Student: The target is a pectinesterase inhibitor domain-containing protein from Brassicaceae: MEFFVSVVILSGLVLAPTNNAASKTINVKGIVETILKSKKYASSTEPALRTCVKLYDNAYGSLKEALMNVKSSNYKSANMHLSAALDEPGICQNGFKEKHAKSPVTNENNVSFQKILIPLAFTNML

The starting binder is an antibody Fv: VH: DVQLQESGPSLVKPSQTLSLTCSVTGDSFGNNLWSWIRKFPGNRLEYMGYVILGDITNYNPSLKSRISITRDTSKNQYYLDLNSVTTEDTATYYCANYQTFYWGQGTLVTVSA VL: DIVLTQSPATLSVTPGNSVSLSCRASQSVRSSLHWYQQKSHESPRLLIKYSDTRSSGIPSRFSGSGSGTDFTLSINSVETEDFGMYFCQQSAVSPATFGGGTKLEIK

Here is the predicted structure of the unmutated complex.
């Protein structure tokens, strides 16, 4: 009885944070796309910027899969998709380091990581 | 530049715990996913899991409750403990930063009587 | 777990010729497919991330393509330093999984 009640409470705590993380990843993708359109960046960093667009698109896809699984109470599968999404902000950030350049989206990457981490932590408890 | 170096015993007896250390140099231990990967004889690679800030972990289900990955930020180290090993756990063990795709040098651990 | 099938298992080539290595996923990994090279007694080295993006320091003779389930690593004008093992890896669904590898060897 307590196990089922605890699972219901925790599942309600996963849905909104998962959706919030998905919204953030689309927002950051848009920011990177705007930087690319502005052409106000060192040409050596263009591959890193384009990779970040892919990374955030992939993260959004993973978060949508996680959201579907949360809605279906499939928390093990949701956890697997959340874990995959968690990788992406850091990979975006480190791509600029490879080019010996400062990332124009350091804060956005950090916030995205933290927003994905929240629902991941809850699915570990389920 | 991040550098990863595995250390620990090269020989472990069956039923014991395999314990390895990864020493991280050249960068802070912030929001990174610090991973363990192993390569079996015959070139099969297996992702084992990671640890991050707040001791949050994610493990390959194939390792179930045998695996524990922990960290010590004051030493810039993270650790692998694999319980109840068998000869099938003989492999080269790598620590890796999943977000930079960088791997340590690897250390061969043999499990035998 | 997502299964990655690499083919061929072994590829013999004369330096100067071009080759293509295949990686097929059991379900869509979108673009989250990465390629590594591993030479004897070395750790894996990232060549291509996210299907088609060369890692820093990787020669332009390496290129990647594909999305979904079918991926290709191409090496134009193979050099003697390119011989070794090549692995694909997916990061679309945890746990990450690796292909069985393709050995590139001198003909």

Where do they meet?

Tutor: On the target's helices, at residues from T51 to N124. All structures and outcomes here are computed, not measured in any assay. Binder residues carry HC or LC, for heavy or light chain, and are numbered sequentially along each chain. Unprefixed residues are the target's.

Student: LC V93 rests against H81, and LC S94 against M80, with a hydrogen bond between their backbones. Does LC V93->I/LC S94->K make a better or a worse binder?

Tutor: Neither; predicted binding is comparable, so the starting design stays. LC I93 still meets H81. LC K94 lies along M80, S83 and A84 and forms a salt bridge with D87, but the backbone bond and some packing elsewhere disappear. Gains and losses may cancel.

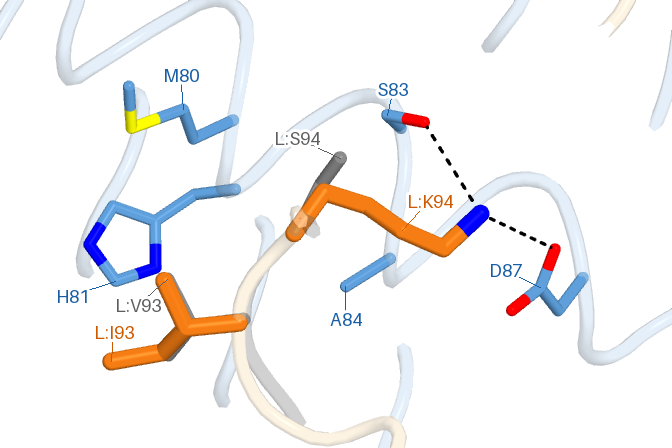
LC V93->I/LC S94->K near M80, H81 and D87, with old side chains gray, new ones orange and target residues blue. The close-ups each come from a single predicted structure, whose polar contacts are dashed; only those that persist from model to model count as bonds in the text.

Student: HC L33 touches L86 and F113, and LC S31 hydrogen-bonds to N58. Is HC L33->I/LC S31->T likely to reinforce the interaction?

Tutor: Yes, it is predicted to, and both mutations carry forward. HC I33 adds D87 to its neighbors, while LC T31 keeps the N58 bond. Side chains branched near the backbone may fit more snugly, though neither mutation can be credited alone.

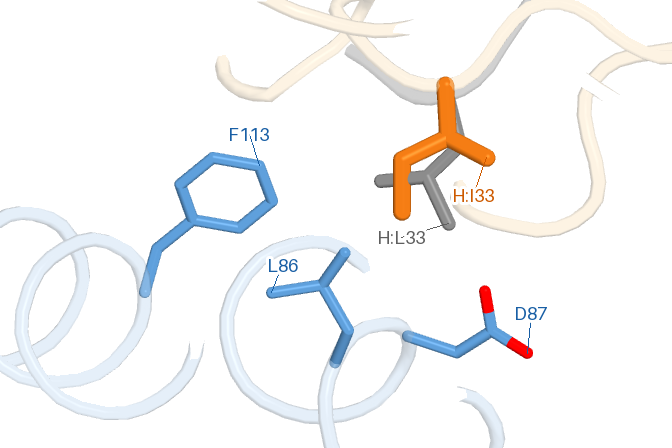
HC L33->I beside L86, D87 and F113.

Student: HC I52 sits against L117, and LC V93 against H81. How does HC I52->Y/LC V93->H fare against the best design so far?

Tutor: It fares far worse in the prediction. No reliable binding arrangement emerges, so contacts cannot explain why. The larger rings may crowd places suited to aliphatic side chains.

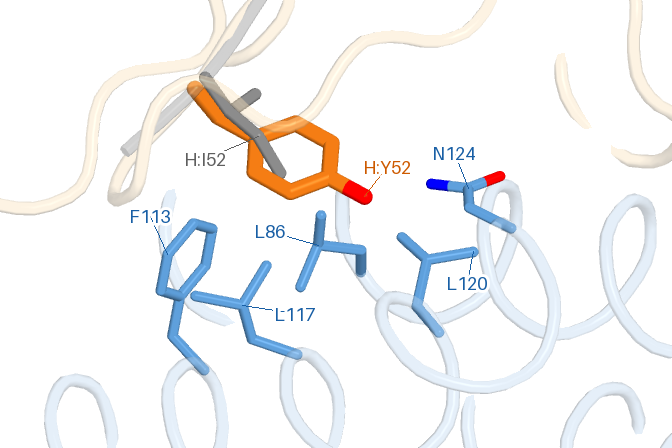
HC I52->Y among F113, L117 and L120.

Student: HC F29 contacts Q93, N109 and N110 and has a backbone hydrogen bond with N94, while HC Q99 lies over G90. Does HC F29->I/HC Q99->N strengthen binding?

Tutor: No, predicted binding gets much weaker. The binder cannot be placed with confidence. Losing the ring, shortening the glutamine, or both could be responsible.

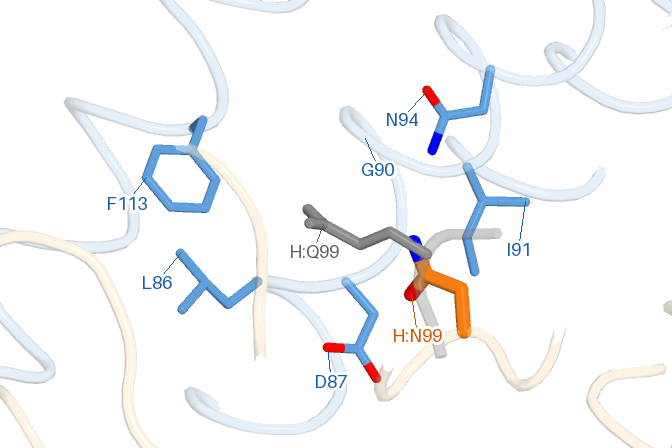
HC Q99->N near G90, I91 and N94.

Student: Would HC Q99->R, replacing only that glutamine over G90, be a stronger or a weaker candidate?

Tutor: Much weaker, the prediction suggests. HC R99 reaches G90 and F113, but the binder shifts and loses light-chain packing with K54, G61 and H81. Arginine may be too long to fit without displacing the rest.

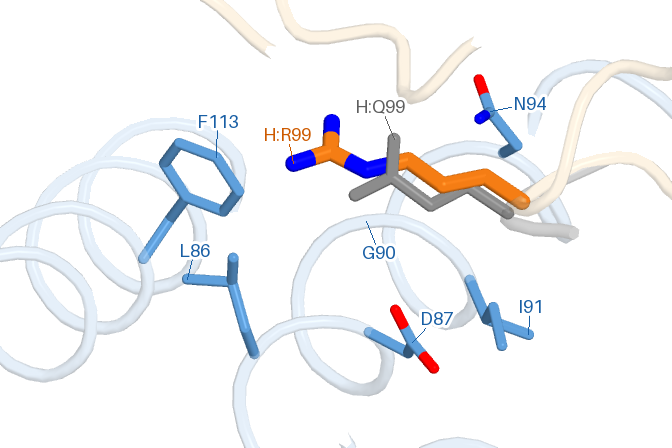
HC Q99->R near G90 and F113.

Student: Suppose HC F29->T/LC V93->D replaces the ring beside Q93, N109 and N110 and the valine on H81. Would this be a poorer binder?

Tutor: Yes, a far poorer one is predicted. There is no dependable structure to interpret, but both mutations trade nonpolar surface for polar groups, which are costly to bury without partners.

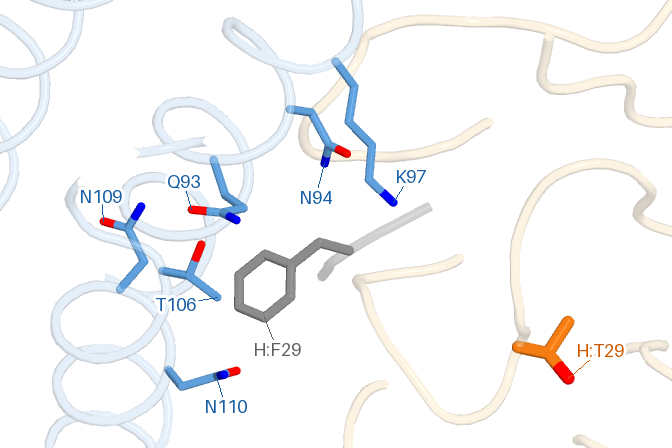
HC F29->T, overlaid on the earlier design's pose, near Q93, N109 and N110.

Student: Does HC Q99->N on its own, shortening the side chain over G90, make a better or a worse binder?

Tutor: A worse one, as modelled. HC N99 only grazes D87 and I91, and HC I33 loses F113. With arginine also unfavorable, glutamine's length seems to matter. The drop is smaller than when HC F29->I accompanies it, suggesting that mutation does harm of its own.

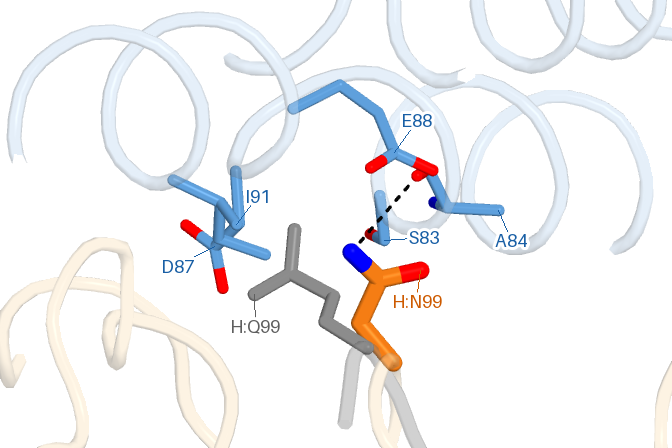
HC Q99->N near D87 and I91, with the old binder overlaid on the new pose.

Student: LC Y50 nestles among K54, L55, E88 and I91, with a hydrogen bond to E88 and a backbone one with K54. LC V93 touches H81. Is LC Y50->R/LC V93->N likely to reinforce the interaction?

Tutor: No, it is predicted to undermine it severely. The binder's placement becomes uncertain. Arginine probably cannot reproduce tyrosine's flat packing surface, although the loss of the valine may contribute too.

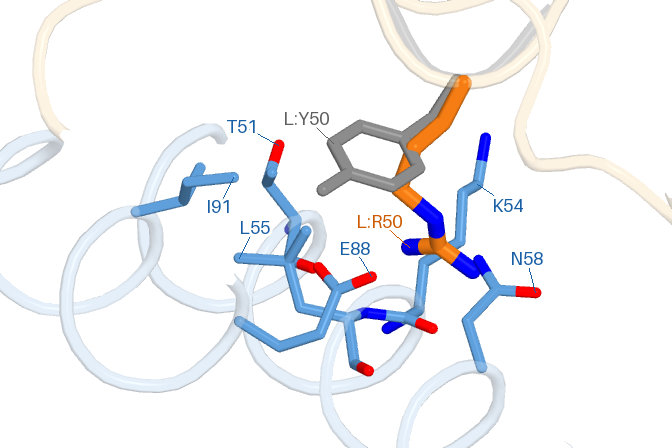
LC Y50->R, overlaid on the earlier design's pose, among K54, L55, E88 and I91.

Student: HC F29 has its ring by Q93, N109 and N110, whereas HC N32 makes no lasting contact. How does HC F29->L/HC N32->D fare?

Tutor: It is predicted to fare worse. HC L29 has no consistent hold on the target, and HC D32 merely brushes N94. Every replacement of HC F29 accompanies a decline, which suggests the ring matters, but each comes with a second mutation.

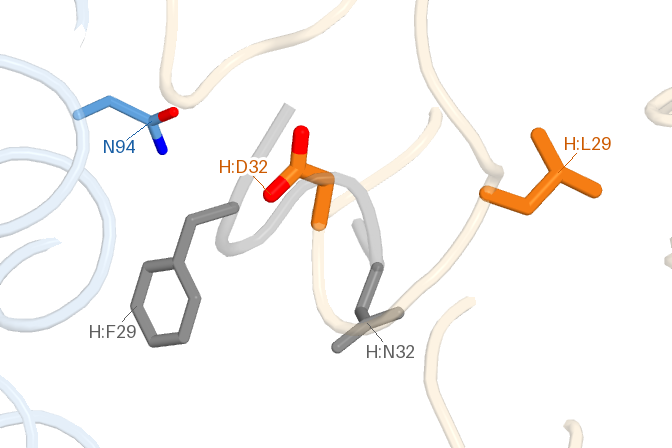
HC F29->L/HC N32->D near N94, with the old binder overlaid on the new pose.

Student: LC A96 makes no stable contact with the target. Does LC A96->Y strengthen binding?

Tutor: Yes, it strengthens predicted binding and joins the best design so far. LC Y96 leans on A84 and hydrogen-bonds to D87. It appears to fill space that alanine leaves empty while giving the carboxylate a partner.

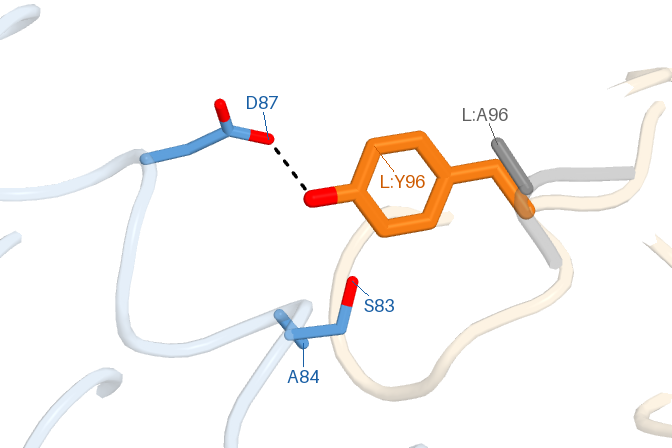
LC A96->Y beside S83, A84 and D87.

Student: HC I33 contacts L86, D87 and F113, and LC V29 just skims N58. Would HC I33->K/LC V29->W be a stronger or a weaker candidate?

Tutor: Weaker, it seems from the prediction. HC K33 forms a salt bridge with D87 and bonds to the S83 backbone, while LC W29 meets E65 and H81. However, the isoleucine's packing is gone, as are the bonds from LC T31 to N58. The new contacts apparently do not repay those losses.

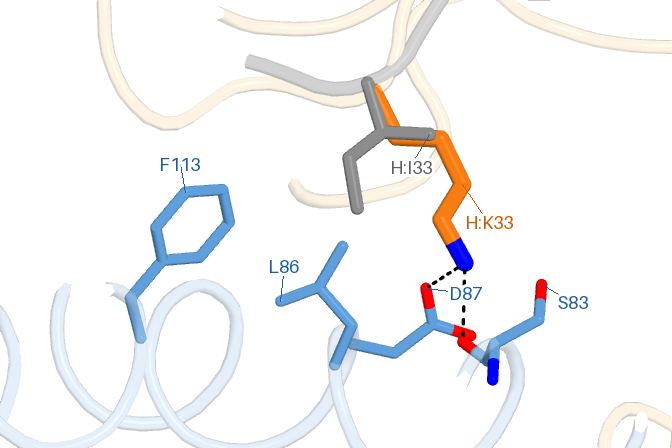
HC I33->K among S83, L86, D87 and F113.

Student: LC T53 only lightly touches T51 and K54. Suppose LC T53->L is present. Would the binder be poorer?

Tutor: No, it is expected to be about as good, and the mutation is not kept. Leucine settles against both residues, but that extra contact seems to add little.

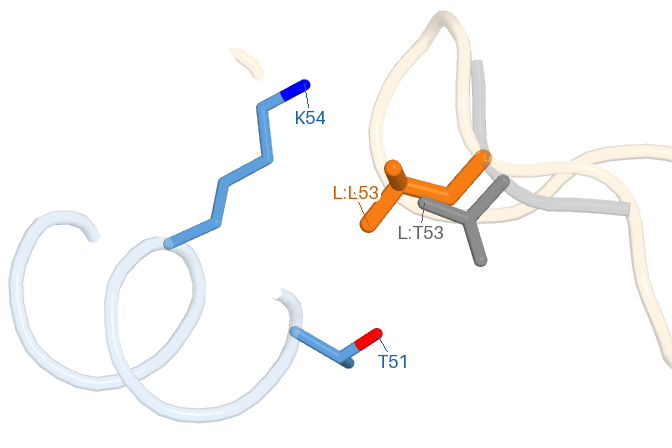
LC T53->L beside T51 and K54.

Student: LC T53 still grazes T51 and K54, and LC S94 has its packing and backbone bond with M80. Does LC T53->I/LC S94->F make a better or a worse binder?

Tutor: A better one, by prediction, and both carry forward. LC I53 rests on T51. LC F94 covers M80 and S83 and, unlike lysine there, preserves the backbone bond. HC N58 and LC Y96 also gain hydrogen bonds to S83. Tighter packing around S83 is a plausible reason, but the two mutations' shares are unresolved.

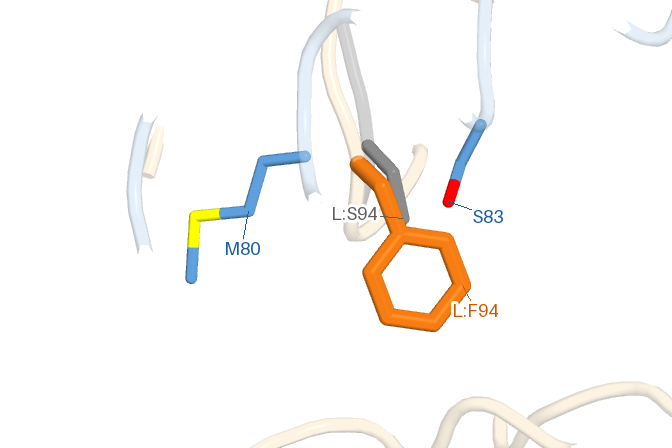
LC S94->F beside M80 and S83.

Student: LC D52 forms a salt bridge with K54, next to LC I53 on T51. Is LC D52->E/LC I53->N likely to reinforce the interaction?

Tutor: No, the modelled interaction is badly undermined. LC E52 keeps the salt bridge, while LC N53 scarcely reaches T51 and K54. Lost nonpolar packing or a more flexible acid may contribute, but these modest contact changes do not explain so large a drop.

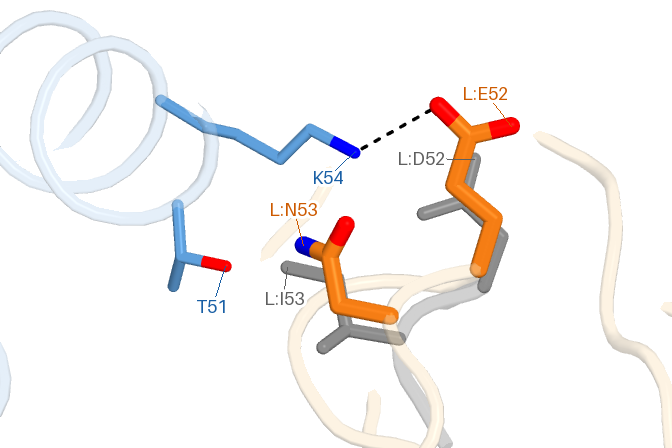
LC D52->E/LC I53->N beside T51 and K54.

Student: HC Q99 now lies against G90 and I91, and LC R30 covers G61 and hydrogen-bonds to S62. How does HC Q99->S/LC R30->S fare?

Tutor: This mutant is predicted to fare far worse. It has no trustworthy bound arrangement. Glycines leave shallow hollows on a helix, and serine may be too short to reach into them.

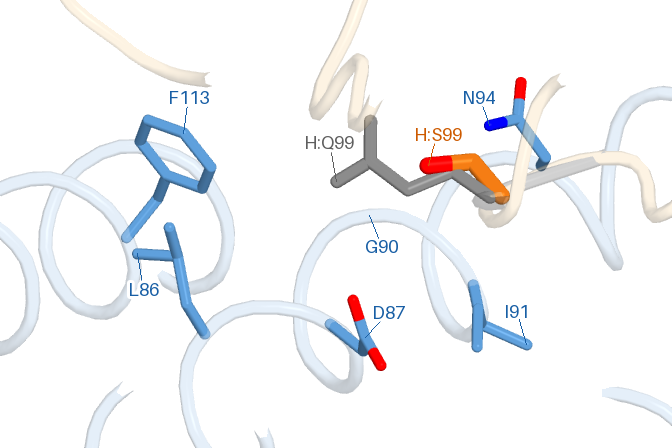
HC Q99->S, overlaid on the earlier design's pose, near G90 and I91.

Student: LC Y96 presses against A84 and D87 and hydrogen-bonds to D87 and the S83 backbone. Does LC Y96->F strengthen binding?

Tutor: No, computed binding gets much weaker. The ring still touches A84 and D87, but the hydrogen bonds vanish. Because only the hydroxyl is removed, those bonds very likely account for much of tyrosine's value.

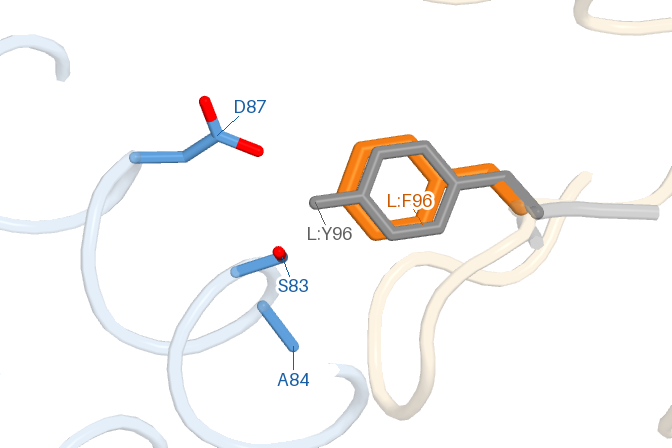
LC Y96->F beside S83, A84 and D87.

Student: Which design is best overall?

Tutor: The one carrying HC L33->I/LC S31->T/LC T53->I/LC S94->F/LC A96->Y. It is predicted to bind far better than the start, with a confidently modelled interface.

Its sequence is: VH: DVQLQESGPSLVKPSQTLSLTCSVTGDSFGNNIWSWIRKFPGNRLEYMGYVILGDITNYNPSLKSRISITRDTSKNQYYLDLNSVTTEDTATYYCANYQTFYWGQGTLVTVSA VL: DIVLTQSPATLSVTPGNSVSLSCRASQSVRTSLHWYQQKSHESPRLLIKYSDIRSSGIPSRFSGSGSGTDFTLSINSVETEDFGMYFCQQSAVFPYTFGGGTKLEIK

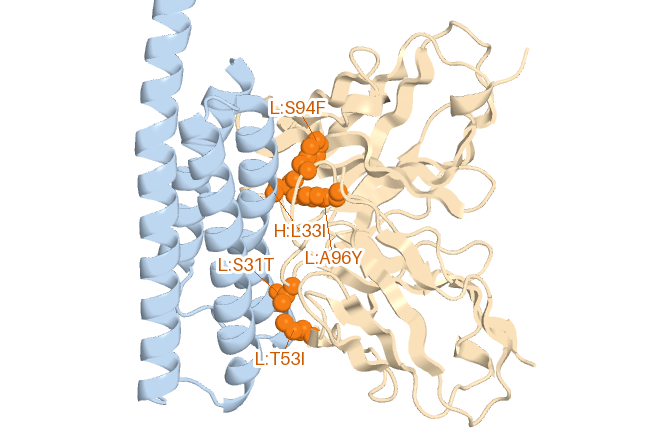
The final complex, with the target pale blue, the binder pale orange and side chains that differ from the start as orange spheres.

Student: What does this target want from a binder?

Tutor: Most clearly, the predictions favor tyrosine at LC 96, with its hydroxyl bonded to D87 and the S83 backbone, and glutamine at HC 99, fitted over G90 and I91.

On the less direct evidence of paired mutations, they favor aliphatic side chains at HC 33 and HC 52 against the L86, F113 and L117 patch, and at LC 53 and LC 93 against T51 and H81. They also favor rings at HC 29, at LC 50 by E88 and I91, and at LC 94 with its backbone bond to M80 intact. Polar contacts persist around these, from LC R30 to S62, LC T31 to N58 and LC D52 to K54.

They argue against lengthening or shortening HC Q99, removing the LC Y96 hydroxyl, or making the nonpolar positions polar. New salt bridges to D87 bring no predicted gain in the mutants that give up packing or a backbone bond along the way.